Side-chain replacements in a minibinder against UPF0102 protein SAMN05216289_12260

The target was UPF0102 protein SAMN05216289_12260, from Pseudomonadota.

Target sequence: MRSTGALFEDIALAHAQRDGLQLIARNFNCRFGELDLVMRDRDVVVFLEVRYRRSQGFGGGLDSVSAAKRDRLSKAASLFLQANPALGRQPCRFDVMAIGGTPDSPSIDWRRNAFDTQ

Starting binder sequence: SELKKLEKDIKQAKKEIKKLYKKYKKTKNKNSKEAKKLRSQIAVQISYLLLLQREYRRAKRKQ

Folding the sequences together gives this model.
Amino acid sequence: MRSTGALFEDIALAHAQRDGLQLIARNFNCRFGELDLVMRDRDVVVFLEVRYRRSQGFGGGLDSVSAAKRDRLSKAASLFLQANPALGRQPCRFDVMAIGGTPDSPSIDWRRNAFDTQ
Amino acid sequence: SELKKLEKDIKQAKKEIKKLYKKYKKTKNKNSKEAKKLRSQIAVQISYLLLLQREYRRAKRKQ
């Protein structure tokens, strides 16, 4: 499970990097939770949440980031930016990347601007 | 042809992913240096496969 999560995180990172994003940090831990990947897309700081999808069923994966989870991610992002002042004045967004299938038949559903932090 | 070249590259990428994943599954410690290197190699190959599949769909629509 954790080893499987690490593989999916590495897939998400490689995929985002191939799309031109640059890694800033990974597995940032704070009292509010963990930020999976923090990336840069030009002048935008991207907080990328990586999810594993076992099923493509109705309302799956991407539609299910709870309000509580969104709140925790927003608070963690704020703390990250405070710890990295050079990034604090740049716009940011939250993306979700849902990874599914098998290693030799993978699927990725990357939703940019998956939710607002207000 | 472009489509045939892409089909060949896709098949090879899938074969490489299978080989690497077999090796990864056999590692005892998934946090070892060996396991981390295999994971990174798999991730790069999967990203490459997804790119090839996108290019294949794009090329097929042109025909």
């Amino acid at each position: 499970m954790r080893s499987t999560g690490a593989l999916f995180e590495d897939i998400a990172l490689a995929h985002a990097q191939r799309d031109g994003l640059q890694l800033i940090a990974r597995n940032f831990n704070c009292r509010f939770g963990e930020l999976d990947l923090v990336m840069r897309d030009r002048d935008v700081v991207v907080f990328l949440e990586v999810r594993y999808r076992r099923s493509q069923g109705f309302g799956g994966g991407l539609d299910s980031v709870s309000a509580a989870k969104r709140d925790r991610l927003s608070k963690a992002a704020s703390l990250f930016l405070q710890a990295n002042p050079a990034l604090g004045r740049q716009p940011c967004r939250f993306d979700v990347m849902a990874i599914g299938g098998t290693p030799d038949s993978p699927s990725i559903d990357w939703r940019r601007n998956a939710f607002d932090t207000q | 042809s472009e489509l045939k070249k892409l089909e060949k590259d896709i098949k090879q990428a899938k074969k490489e992913i299978k080989k690497l994943y077999k090796k990864y599954k056999k590692t005892k410690n998934k946090n070892s240096k060996e396991a981390k290197k295999l994971r990174s190699q798999i991730a790069v190959q999967i990203s490459y496969l997804l790119l090839l599949q996108r290019e294949y769909r794009r090329a097929k629509r042109k025909q």

All structures and binding changes described here were predicted by computation, and none was measured.

The first step put tryptophan in place of binder Ser47 and tyrosine in place of Ile17, and was predicted to be strongly deleterious. Ile17, on helix 1, had rested against target Pro103 and Asp104, while Ser47, on helix 2, had touched target Ala14 and hydrogen-bonded to target Arg18. The variant could not be placed reliably, possibly because one or both rings crowded the interface.

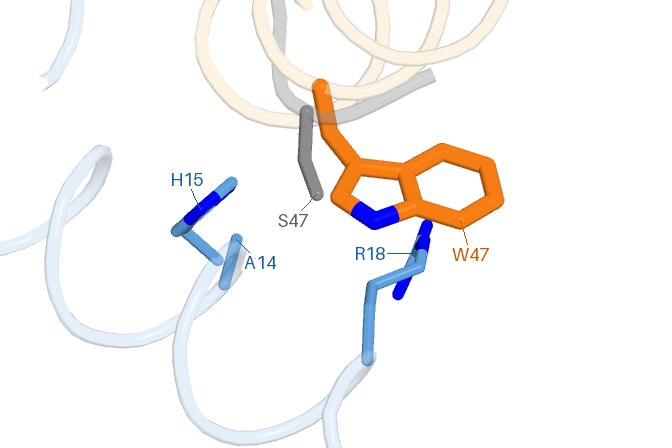
Tryptophan in place of Ser47 near target Ala14, His15 and Arg18, with the old side chain gray, the new one orange and target residues blue. Dashes in these pictures mark polar contacts in a single prediction; the text goes by what most predictions agree on, which may be fewer bonds.

Arginine in place of binder Lys14, with methionine in place of Leu51, was predicted to be neutral. Arg14 hydrogen-bonded to the backbone of target Asp104, a residue the lysine had only grazed, and Met51 lay against target Arg18 as leucine had. The starting design remained the baseline.

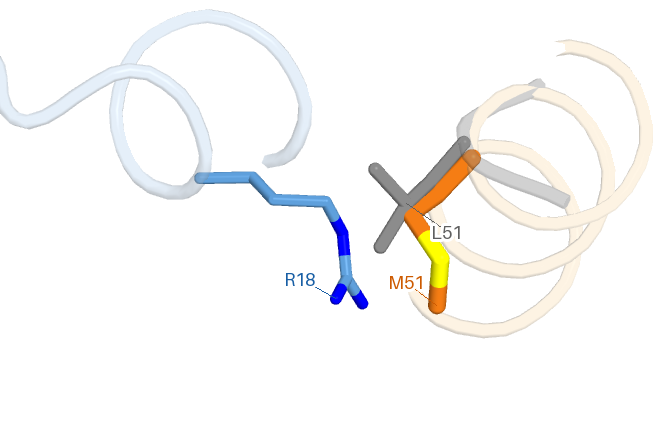
Methionine in place of Leu51, beside target Arg18.

Asparagine in place of binder Arg39 was predicted to be strongly deleterious. This helix 2 arginine had lain along target Ala6 and Leu7 and formed a salt bridge with target Asp10. No dependable complex emerged without it, presumably because the short, uncharged amide could replace neither its reach nor its charge.

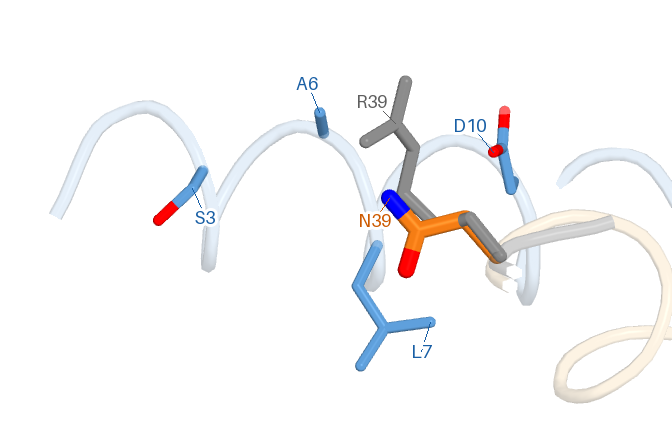
Asparagine in place of Arg39, overlaid on the baseline pose, with target Ser3, Ala6, Leu7 and Asp10.

The next step combined glutamate in place of binder Ile42 with valine in place of Ile46, and the predicted effect was severely deleterious. On helix 2, Ile42 had contacted target Leu7, and Ile46 target Ile11, Pro103 and Pro106. The binder's position became uncertain. A carboxylate against leucine would plausibly be costly, but this step did not separate the two replacements.

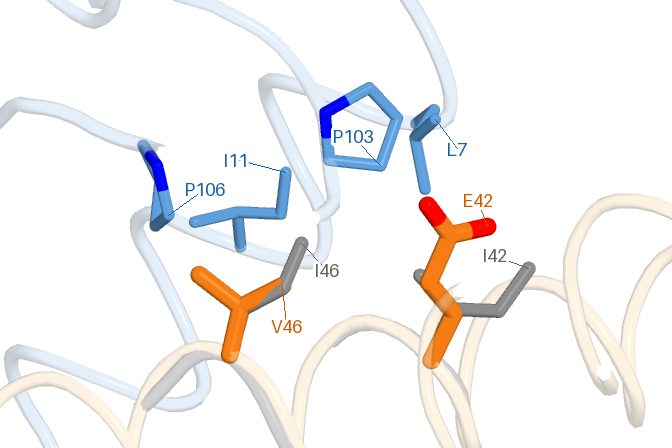
Glutamate in place of Ile42 and valine in place of Ile46, overlaid on the baseline pose, with target Leu7, Ile11, Pro103 and Pro106.

Isoleucine in place of binder Arg39, arginine in place of Ser40 and alanine in place of Ser47 were together predicted to be strongly deleterious. No reliable binding mode remained. The side chains that had bonded to target Asp10 and Arg18 were gone, and a positive charge at position 40, where serine had only skimmed target Asp10, apparently did not compensate.

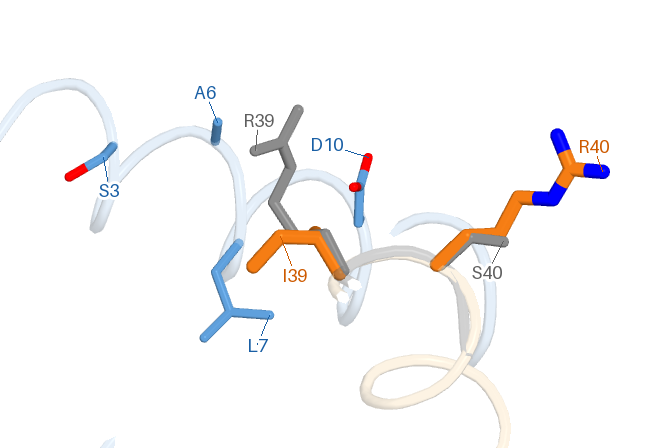
Isoleucine in place of Arg39 and arginine in place of Ser40, overlaid on the baseline pose, near target Leu7 and Asp10.

With phenylalanine in place of binder Arg39, asparagine in place of Ser47 and aspartate in place of Tyr48, the prediction was again strongly deleterious. Aspartate might have attracted target Arg18, which Tyr48 had scarcely reached, but the complex was poorly defined. Losing the salt bridge to target Asp10 was a likely contributor.

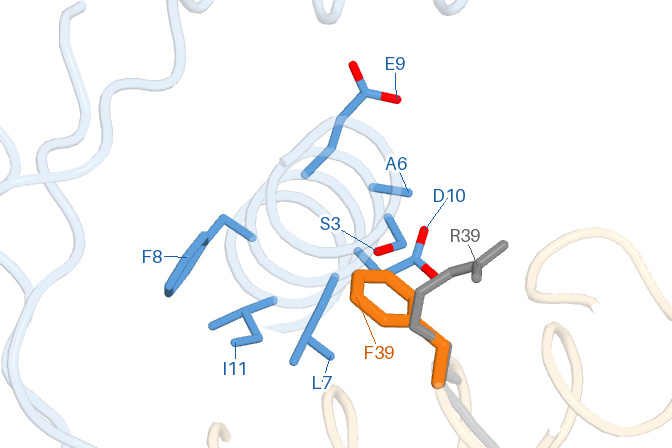
Phenylalanine in place of Arg39, overlaid on the baseline pose, near target Ala6, Leu7 and Asp10.

Valine in place of binder Ala43, with arginine in place of Lys14, was predicted to be beneficial. Val43 met target Asp10 and Ile11, as alanine had, and Arg14 leaned on target Asp104 and bonded to its backbone. Binder Tyr21 and Tyr24 gained contact with target Leu7, while Ile46 left target Pro106 and Ser47 lost its earlier packing on target Ala14 and hydrogen bond to target Arg18. Since Arg14 had appeared in a neutral pair, fuller nonpolar packing by valine seemed the likelier cause, though it was not tested alone. Both replacements entered the baseline.

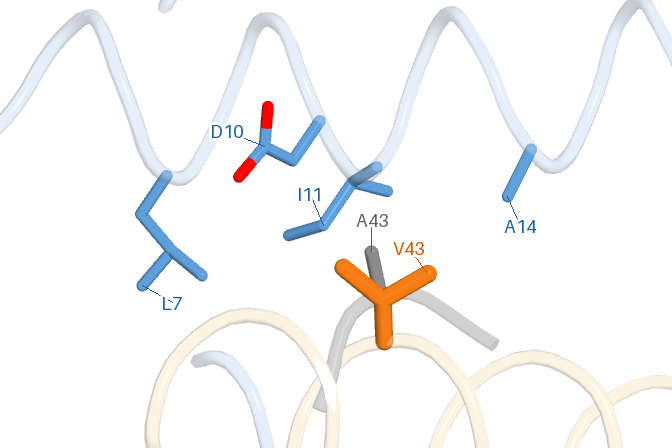
Valine in place of Ala43, among target Leu7, Asp10, Ile11 and Ala14.

Phenylalanine in place of binder Tyr21 was predicted to be strongly deleterious. The helix 1 tyrosine had contacted target Leu7 and Pro103, and removing only its hydroxyl left no trustworthy placement. The contacts did not explain this, as phenylalanine should pack similarly.

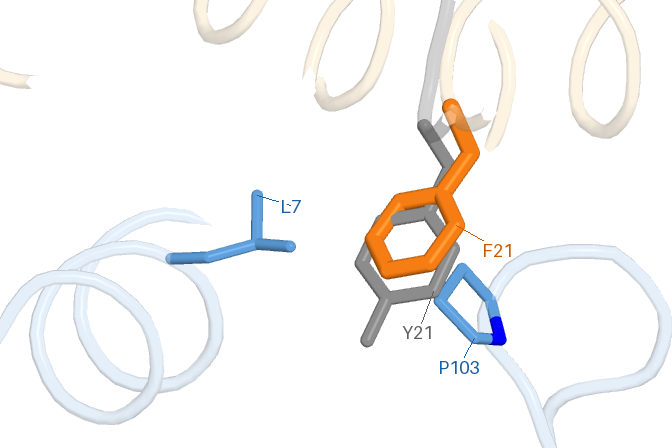
Phenylalanine in place of Tyr21, with target Leu7 and Pro103.

For glutamate in place of binder Arg14 and phenylalanine in place of Leu51, a large deleterious effect was predicted. Arg14 had bonded to the backbone of target Asp104, whereas Leu51 had only brushed target Arg18. The binder no longer docked convincingly, perhaps because the glutamate and that aspartate repelled each other.

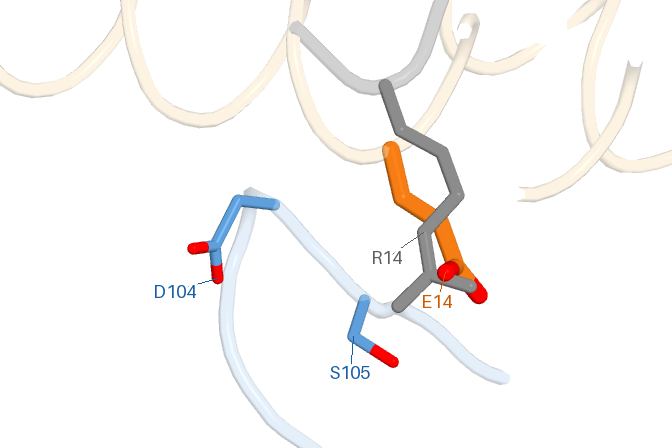
Glutamate in place of Arg14, near target Asp104 and Ser105.

Methionine in place of binder Leu51, this time alone, was predicted to be neutral. Either side chain made only glancing contact with target Arg18, as would suit a peripheral position. Binder Lys18 lost its salt bridge to target Asp104 at no evident cost, and the baseline was kept.

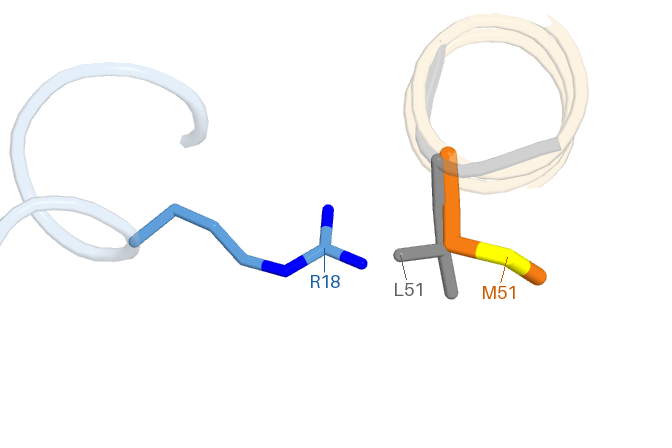
Methionine in place of Leu51, with target Arg18.

Tyrosine in place of binder Arg14, with glutamate in place of both Val43 and Leu51, was predicted to be severely deleterious. The variant had no dependable pose. It gave up the arginine that bonded to target Asp104 and put an acid where valine had met target Asp10 and Ile11, which probably brought repulsion and the cost of burying a charge.

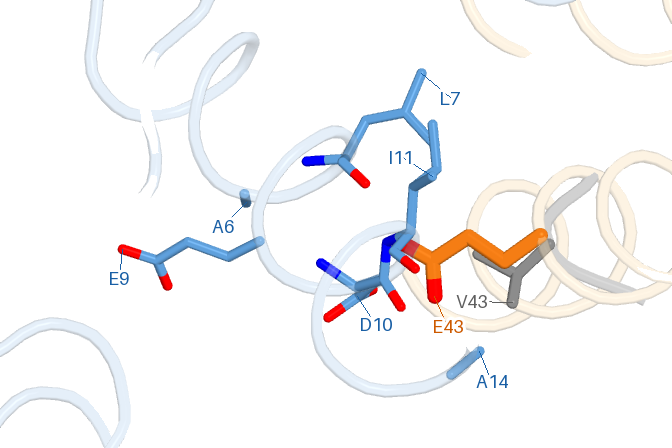
Glutamate in place of Val43, overlaid on the baseline pose, near target Leu7, Asp10 and Ile11.

The next step, arginine in place of both binder Lys18 and Lys36 and lysine in place of Arg39, was predicted to be deleterious. Position 18 kept its salt bridge to target Asp104, and position 36 still made no lasting contact. Lys39 paired with target Asp10 but no longer reached target Ala6. Binder Tyr21, Tyr24 and Ile42 all left target Leu7, while binder Ile46, Leu49 and Leu50 settled on target Pro106. Preserving charge thus seemed insufficient to preserve the packing.

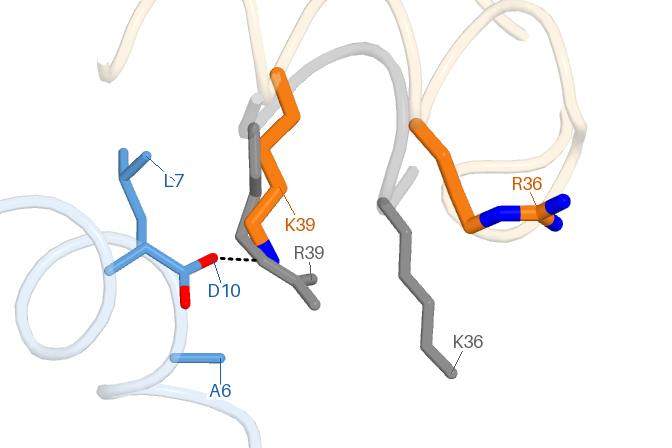
Lysine in place of Arg39 and arginine in place of Lys36, with target Ala6, Leu7 and Asp10.

Valine in place of binder Ile46, on its own, was predicted to be strongly beneficial and was carried forward. Valine kept the contacts with target Ile11 and Pro103, and binder Lys18 lost its salt bridge to target Asp104. These contacts did not explain the gain, though a side chain one carbon smaller may have fitted more comfortably. The result also pointed to Glu42 as the likelier problem in the fourth step, albeit on a different baseline.

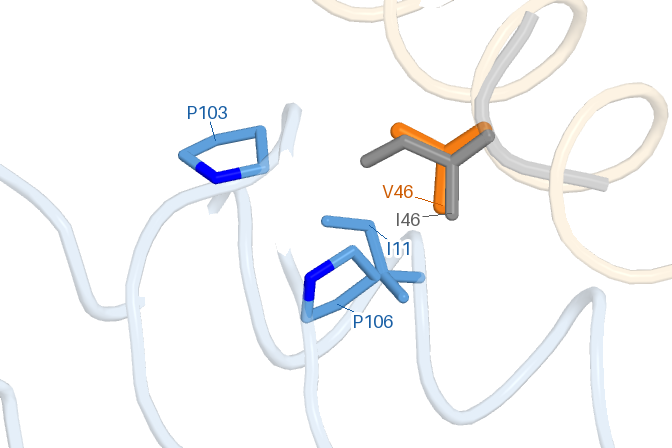
Valine in place of Ile46, among target Ile11, Pro103 and Pro106.

Valine in place of binder Arg14 was predicted to be deleterious. The hydrogen bond to the backbone of target Asp104 disappeared, and valine hardly reached that residue. This suggested that, in this baseline, a long hydrogen-bond donor helped hold the target loop.

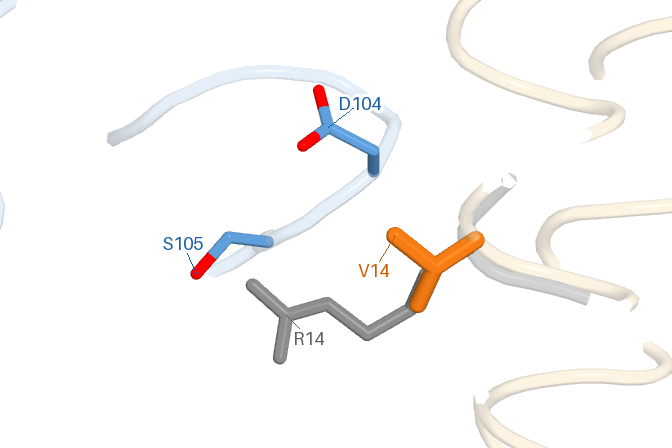
Valine in place of Arg14, near target Asp104 and Ser105.

Tyrosine in place of binder Ile42, with arginine in place of Lys18, had a strongly deleterious predicted effect. Position 18 still touched target Asp104, and Tyr42 kept target Leu7 while adding packing and a backbone hydrogen bond at target Pro103. Binder Val46 gained target Pro106, and Ser47 regained its contacts with target Ala14 and Arg18. However, binder Arg14 lost its bond to target Asp104, Ile17 left target Pro103 and Tyr21 left target Leu7. The larger ring may have levered helix 1 away, outweighing the new contacts.

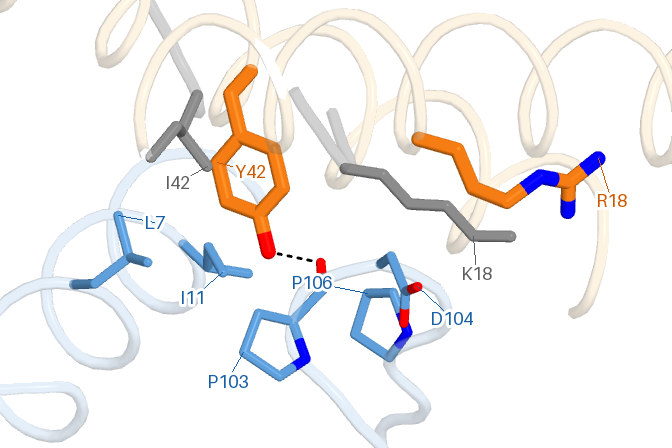
Tyrosine in place of Ile42 and arginine in place of Lys18, near target Leu7, Pro103 and Asp104.

Methionine in place of both binder Ser47 and Leu51, with alanine in place of Arg58, was predicted to be beneficial. Where the backbone of Ser47 had hydrogen-bonded to target Arg18, Met47 lay against target Ala14 and His15. Met51 only grazed target Arg18, and position 58 had no persistent contact before or after. Packing by the flexible, nonpolar Met47 was the most plausible cause, although it was not isolated. All three replacements joined the baseline.

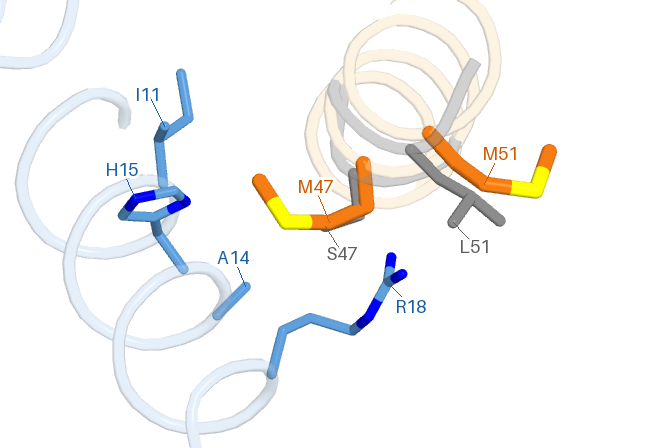
Methionine in place of Ser47 and Leu51, with target Ile11, Ala14, His15 and Arg18.

Glutamate in place of binder Arg39 and aspartate in place of Val43 were predicted to be severely deleterious. Both original residues had contacted target Asp10, and the variant yielded no credible complex. Exchanging a salt bridge and nonpolar packing for two acids beside that aspartate was probably repulsive.

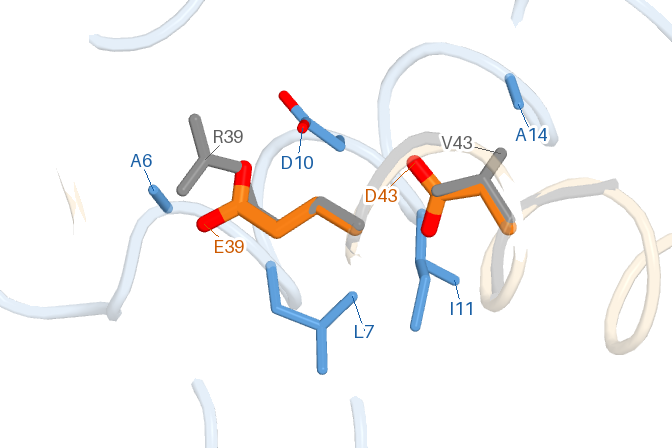
Glutamate in place of Arg39 and aspartate in place of Val43, overlaid on the baseline pose, near target Leu7, Asp10 and Ile11.

Arginine in place of binder Tyr21, phenylalanine in place of Tyr24 and lysine in place of Arg39 were predicted to be strongly deleterious. All three original side chains had touched target Leu7, and the variant could not be positioned with confidence. Disruption of this cluster was a reasonable explanation, but no single replacement could be blamed.

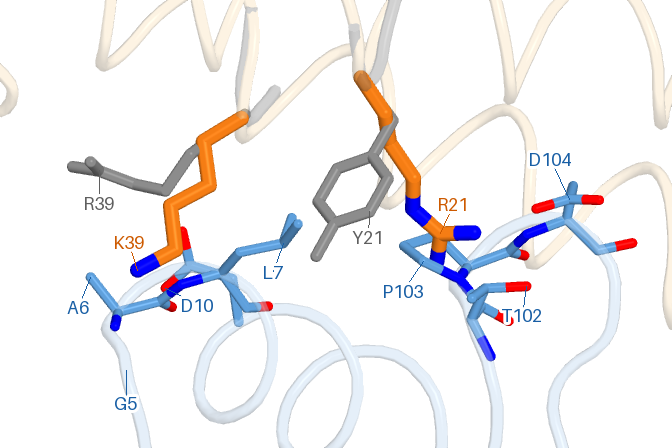
Lysine in place of Arg39 and arginine in place of Tyr21, overlaid on the baseline pose, near target Leu7, Asp10 and Pro103.

The best design came from the sixteenth step and carried Arg14, Val43, Val46, Met47, Met51 and Ala58. Together these replacements were predicted to be strongly beneficial relative to the start, and the interface was modelled with confidence.

Final binder sequence: SELKKLEKDIKQARKEIKKLYKKYKKTKNKNSKEAKKLRSQIVVQVMYLLMLQREYRAAKRKQ

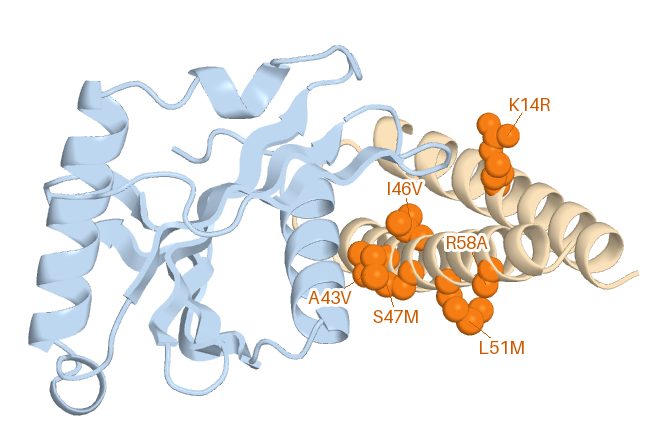
The final complex, with the target pale blue, the binder pale orange and side chains that differ from the start as orange spheres.

Overall, the predictions favored a binder that surrounded target Leu7 with Tyr21, Tyr24, Ile42 and Arg39, the last also pairing with target Asp10. Along helix 2 they favored compact valines at positions 43 and 46 against target Ile11 and, less certainly, methionine at 47 against target Ala14 and His15. On helix 1, the preferred design held the target loop at Pro103 and Asp104 with a nonpolar Ile17 and a hydrogen-bonding Arg14. Binder position 51 accepted leucine or methionine, and the salt bridge from binder Lys18 appeared dispensable. Binder Arg54 remained close to the like-charged target Arg18 and was never varied.

The predictions disfavored replacing binder Arg39, removing the hydroxyl of Tyr21 or shortening Arg14 to valine. On the evidence of combined replacements only, they also disfavored acids at binder positions 14, 39, 42 and 43, and large rings at 17, 42 and 47.